# Antibody substitutions against a CopC domain

The target is a bacterial CopC domain-containing protein. Its binding site combines strand and loop residues, with an acidic stretch beside hydrophobic and polar side chains.

Target sequence: MKKVGWALALALLTGTALAGPIASAVPHFALQASDPEADATVSEVREVRLWFSQVPQEGSALIRLVGPSGDLIETGELQSDPHDGRVVFVTLETPLGNGDYTVRWRGIGDDGHVVRGEFGFTVSAER

Starting antibody Fv: VH: QVQLVQSGAEVKKPGSSVKVSCKTSGGTDSFLSINWVRQAPGQGPEWMGRVDSVIDRINYAQKFQGRITITADKSTSTAYMELSSLTSEDTAIYYCARTPPLTPASQLDYWGQGTLVTVSS VL: QSVLTQPPSASGTPGQRVTISCSGSSSNIGSKKVNWYQHLPGTAPKLLMSSNNKRPSGVPARFSGSKSGTSASLAISGLRSEDEADYYCASGDSSGSHVVFGGGTKLTVL

Numbering runs sequentially along each chain. All structures and binding effects here are predicted, not measured.

Initially, the heavy chain meets target L31, Q32, A33, W51 and the acidic D35, E37 and D39, while the light chain hydrogen-bonds to target D39 and T41. This antibody is the current lead until a design surpasses it.

## Design 1: heavy R57D and P101V, light S95N and S97T

Q: What follows a CDR-H2 charge reversal with three accompanying substitutions?

A: The modelled interface deteriorates sharply, and the antibody cannot be placed reliably. Heavy R57 forms salt bridges with target D35 and E37, which aspartate would probably repel. The other substitutions may also contribute.

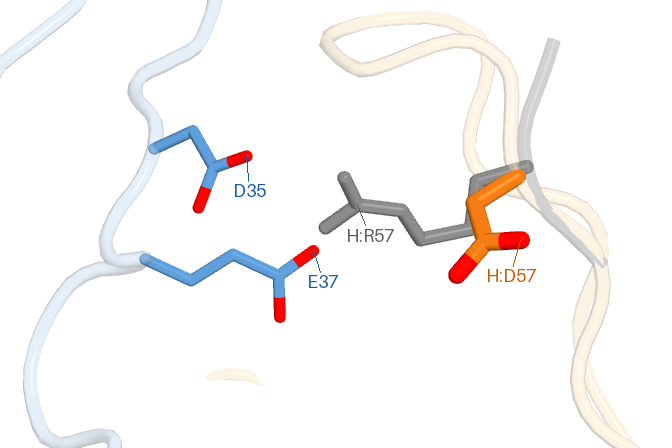
Heavy R57D is overlaid on the earlier pose near target D35 and E37, with the old side chain gray, the new orange and target residues blue. Here and below, any dashes link polar atoms that lie close in one sampled model; the text follows the consensus of the predictions, so the two can differ.

## Design 2: heavy D52H and L108M, light S94L

Q: How do histidine, methionine and leucine fare together?

A: They are predicted to strengthen binding greatly, making this the current lead. Heavy D52 sits near the like-charged target E37, so histidine plausibly relieves repulsion. That glutamate gains a salt bridge from heavy R50 and contact with heavy I55. Light L94 rests against target T41, although light 94 and 95 lose their hydrogen bonds to it. Heavy M108 makes no lasting contact. No substitution can be credited alone.

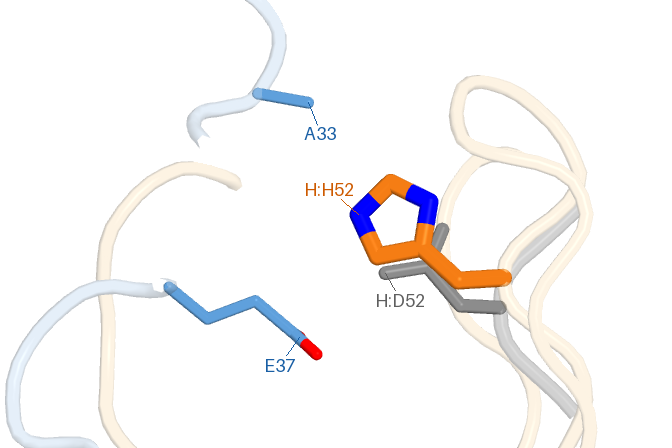
Heavy D52H appears beside target A33 and E37.

## Design 3: heavy I55P and P101Q, light L94I

Q: What if CDR-H2 gains a proline, CDR-H3 loses one and light 94 becomes isoleucine?

A: The combination is expected to hurt badly. The pose shifts, and heavy 55 trades target W51 for D35 while keeping E37. Heavy Q101 only grazes target Q32, where proline fits snugly. These losses apparently outweigh new contacts, including light I94 with target T122.

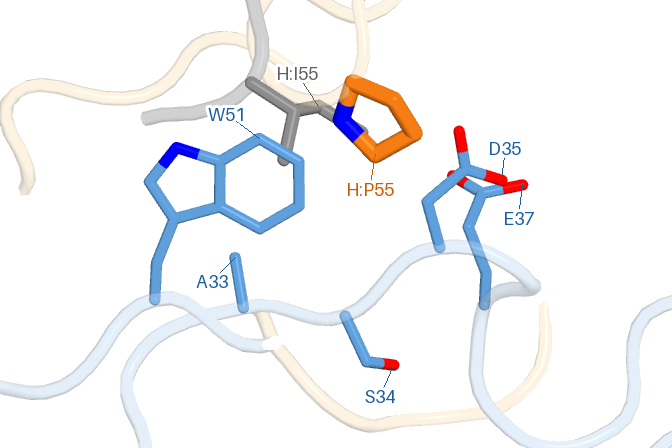
Heavy I55P is shown with target A33, S34, D35, E37 and W51.

## Design 4: heavy I55V

Q: Does one methylene group matter in CDR-H2?

A: Removing it is predicted to weaken binding greatly. Isoleucine spans target E37 and W51, whereas valine reaches only W51, suggesting that the position must cover both.

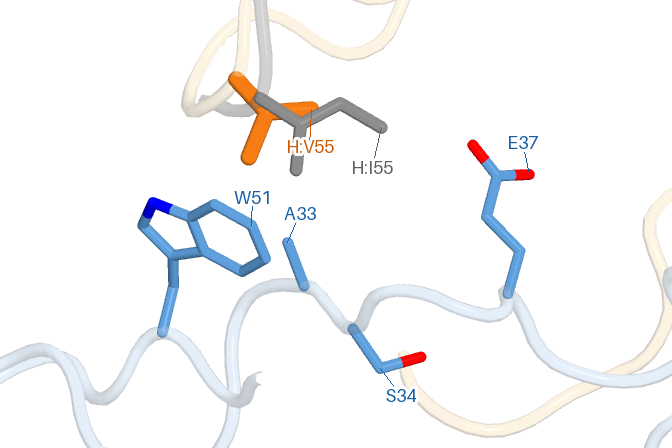
Heavy I55V appears with target A33, S34, E37 and W51.

## Design 5: heavy L32D, R50Q and P101Y

Q: What happens when three heavy-chain contact residues change character?

A: The result is predicted to be strongly deleterious, with no dependable binding geometry. Glutamine cannot reproduce heavy R50's salt bridge to target E37. Heavy L32 and P101 both lie against target Q32, where added charge and bulk may fit poorly.

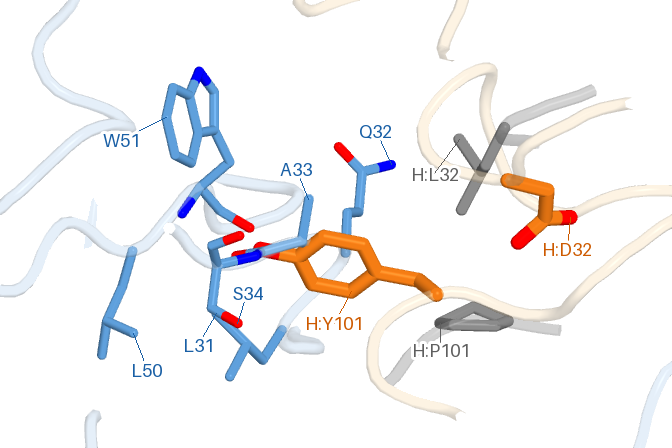
Heavy P101Y and L32D are overlaid on the earlier pose with target L31, Q32, A33, S34, L50 and W51.

## Design 6: heavy R50M and L102S, light L94M

Q: How do two methionines and a serine compare with the current lead?

A: Predicted binding weakens substantially. Heavy M50 gives up the salt bridge to target E37, and heavy S102 keeps target L31 but loses A33. Light M94 still touches target T41, so the heavy-chain changes are the likelier causes.

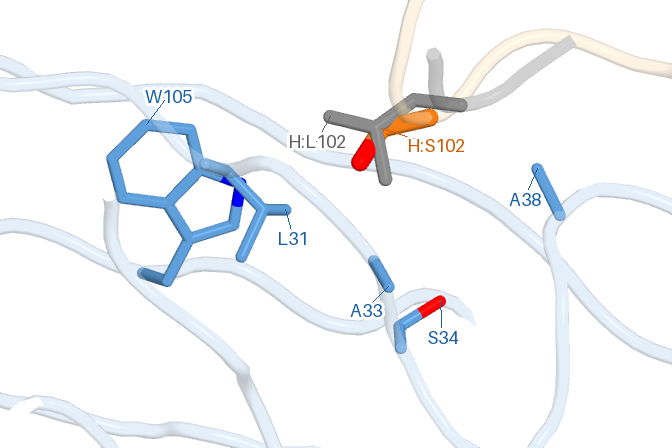
Heavy L102S is shown with target L31, A33, S34, A38 and W105.

## Design 7: light S97L

Q: What does a larger, nonpolar residue do in CDR-L3?

A: It is predicted to be beneficial, and this becomes the current lead. Serine has no consistent partner, but leucine reaches target E37 and A40, probably burying more nonpolar surface. Light 94 and 95 regain backbone hydrogen bonds to target T41, though light L94 stops leaning on it. Heavy L102 also reaches target F119.

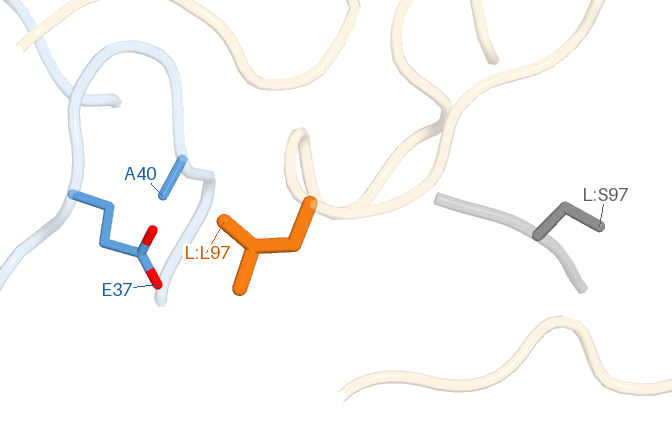
Light S97L appears near target E37 and A40, with the old binder overlaid on the new pose.

## Design 8: heavy S53A, T103V and A105P, light L94A

Q: What comes of four substitutions to small nonpolar residues?

A: The modelled interface improves, and all four enter the current lead. Contacts do not explain the gain. Heavy 53 and 105 remain uninvolved, heavy 103 still skims target A38, and light 94 keeps its backbone bond to target T41. Heavy L102 even loses target F119. Proline might stiffen CDR-H3, but its effect is not isolated.

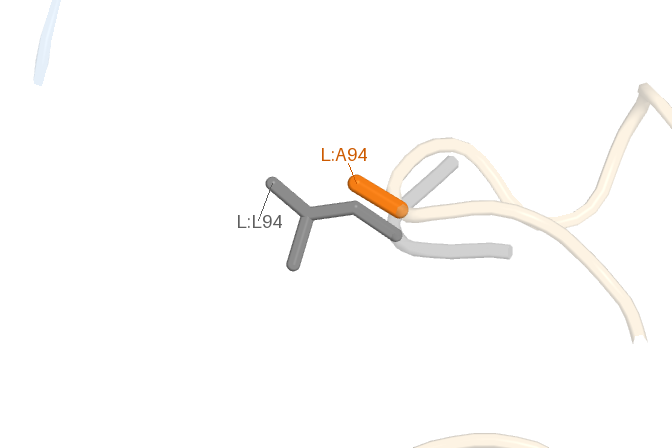
Light L94A is shown with no target residue close enough to draw.

## Design 9: heavy V103T

Q: What if threonine returns to this CDR-H3 position?

A: The reversion is predicted to be neutral, so valine stays. Both residues only brush target A38, suggesting that valine contributes little to the preceding gain.

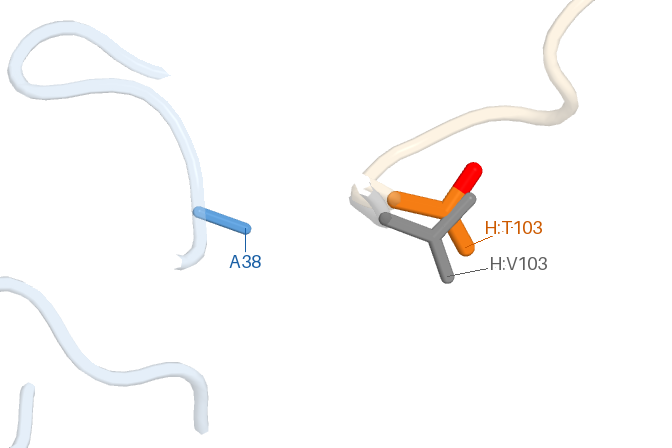
Heavy V103T appears beside target A38.

## Design 10: heavy I55P, V103T and P104V

Q: How does that reversion fare alongside two proline exchanges?

A: The modelled interface deteriorates markedly. Heavy P55 keeps target W51 but loses E37, echoing valine. Heavy V54 loses target A33, and heavy R57 loses its salt bridge to target D35. Since heavy V104 still touches target D39 and V103T alone is neutral, I55P is the main suspect.

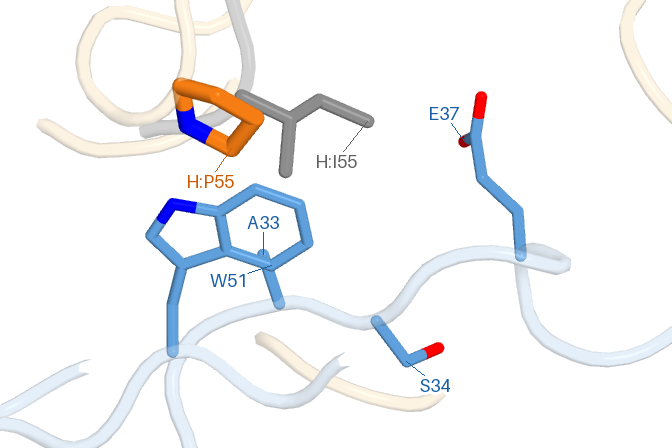
Heavy I55P is drawn with target A33, S34, E37 and W51.

## Design 11: heavy L32F

Q: What does an aromatic ring do in CDR-H1?

A: Predicted binding is essentially unchanged, and leucine stays. Either side chain lies against target Q32, so the ring apparently adds nothing useful.

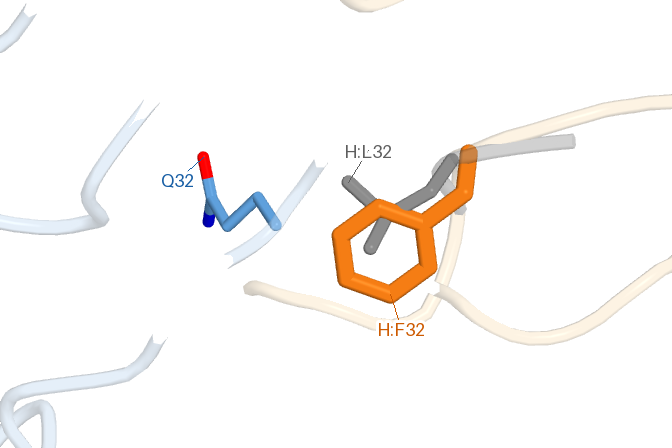
Heavy L32F appears beside target Q32.

## Design 12: heavy R57N

Q: How does a neutral amide compare with arginine here?

A: It is expected to hurt. Salt bridges to target D35 and E37 give way to a hydrogen bond with E37. Asparagine probably lacks both the charge and the reach to serve this acidic pair.

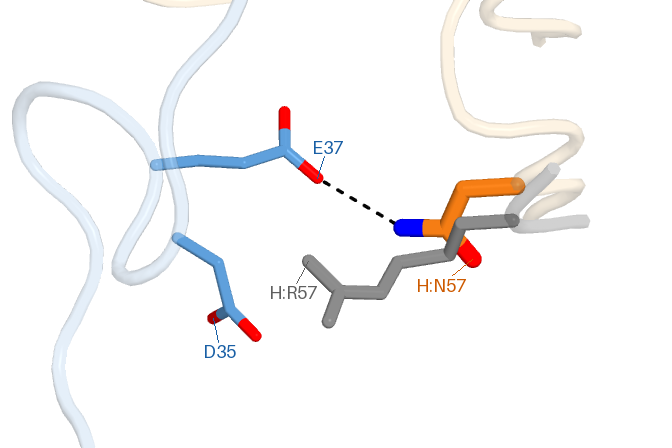
Heavy R57N is shown with target D35 and E37.

## Design 13: heavy D29R and V54A, light K32Q

Q: What follows two charge changes and a trimmed valine?

A: Together they are predicted to weaken binding. Heavy R29 exchanges a hydrogen bond with target Q32 for one with the backbone of target S53, near the like-charged target R86. Heavy A54 hydrogen-bonds to target W51 through its backbone but loses valine's nonpolar contacts with A33 and W51. Light Q32 keeps its bond to target D39 but loses T41. Any of these could contribute.

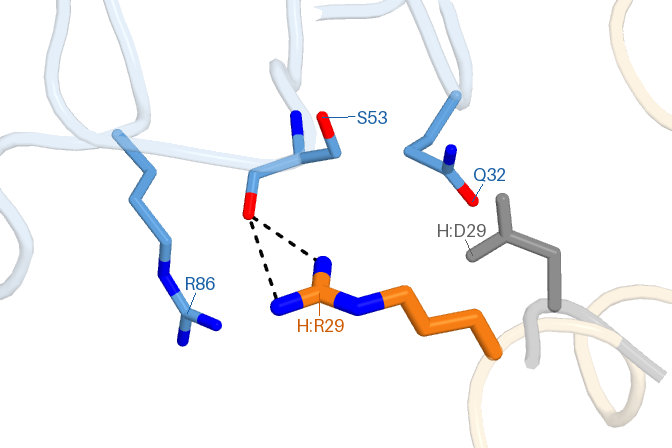
Heavy D29R appears with target Q32, S53 and R86, with the old binder overlaid on the new pose.

## Design 14: heavy P104D

Q: What does aspartate do in place of this CDR-H3 proline?

A: It is predicted to be deleterious. It keeps proline's contact with target D39 and adds a backbone hydrogen bond, but brings two negative charges together. Repulsion or a looser loop may explain why heavy R50 and I55 lose target E37, and heavy L102 loses target A33.

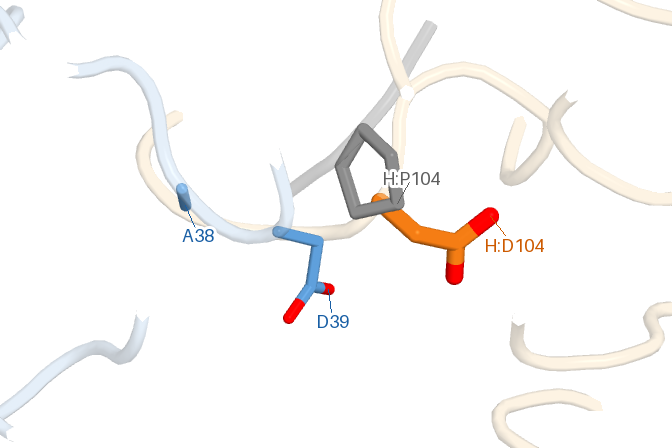
Heavy P104D appears beside target A38 and D39.

## Design 15: heavy V103I

Q: Does a longer branched side chain make a difference?

A: The modelled interface is about as good as before, and valine stays. Isoleucine loses the faint contact with target A38, consistent with a peripheral position.

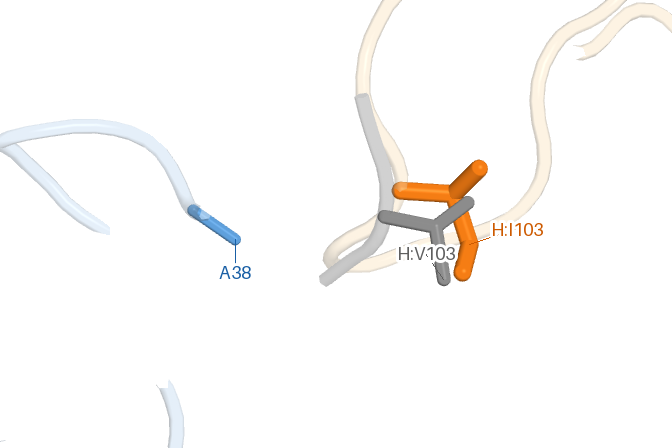
Heavy V103I is shown near target A38.

## Design 16: heavy D29E, light S31A and A94S

Q: What do three conservative substitutions add up to?

A: They are predicted to be neutral, leaving the current lead in place. Heavy E29 loses the hydrogen bond to target Q32 and just grazes A30, so that bond seems dispensable. Light 31 stays uninvolved, and light S94 preserves the backbone bond to target T41.

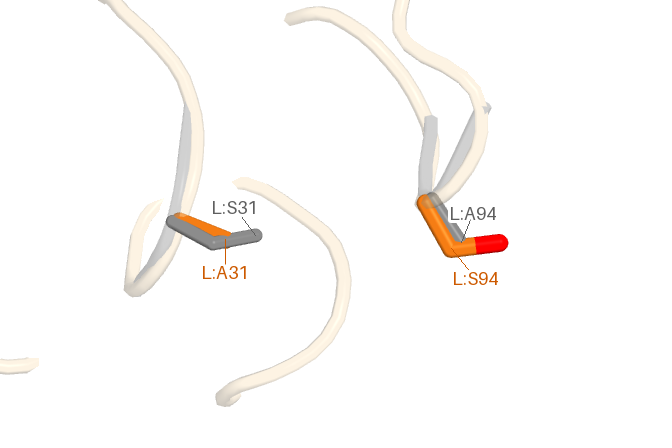
Light A94S and S31A are shown with no target residue close enough to draw.

## What this target wants from a binder

Design 8 is best overall, with a confidently modelled interface and much stronger predicted binding than the start. It carries heavy D52H, S53A, T103V, A105P and L108M, plus light S94A and S97L.

Final sequence: VH: QVQLVQSGAEVKKPGSSVKVSCKTSGGTDSFLSINWVRQAPGQGPEWMGRVHAVIDRINYAQKFQGRITITADKSTSTAYMELSSLTSEDTAIYYCARTPPLVPPSQMDYWGQGTLVTVSS VL: QSVLTQPPSASGTPGQRVTISCSGSSSNIGSKKVNWYQHLPGTAPKLLMSSNNKRPSGVPARFSGSKSGTSASLAISGLRSEDEADYYCASGDASGLHVVFGGGTKLTVL

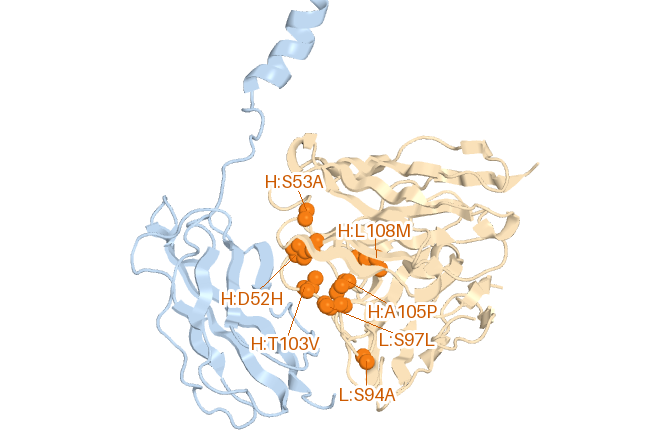
The final complex shows the target pale blue, the binder pale orange and side chains differing from the start as orange spheres.

The predictions favor arginines at heavy 50 and 57 facing target E37, with R57 also reaching D35. They favor isoleucine at heavy 55 to span target E37 and W51, and leucine at light 97 against target E37 and A40.

Around these, the best model places nonpolar heavy V54, P101, L102 and P104 against target L31, Q32, A33, D39 and W51. Light K32 and the backbone of light 94 and 95 hold target T41. Heavy 32 accepts leucine or phenylalanine, and heavy 103 accepts threonine, valine or isoleucine.

The predictions argue against shortening heavy 55, removing either arginine, or placing aspartate near the target's acidic stretch, as at heavy 104 and probably heavy 52 and 57.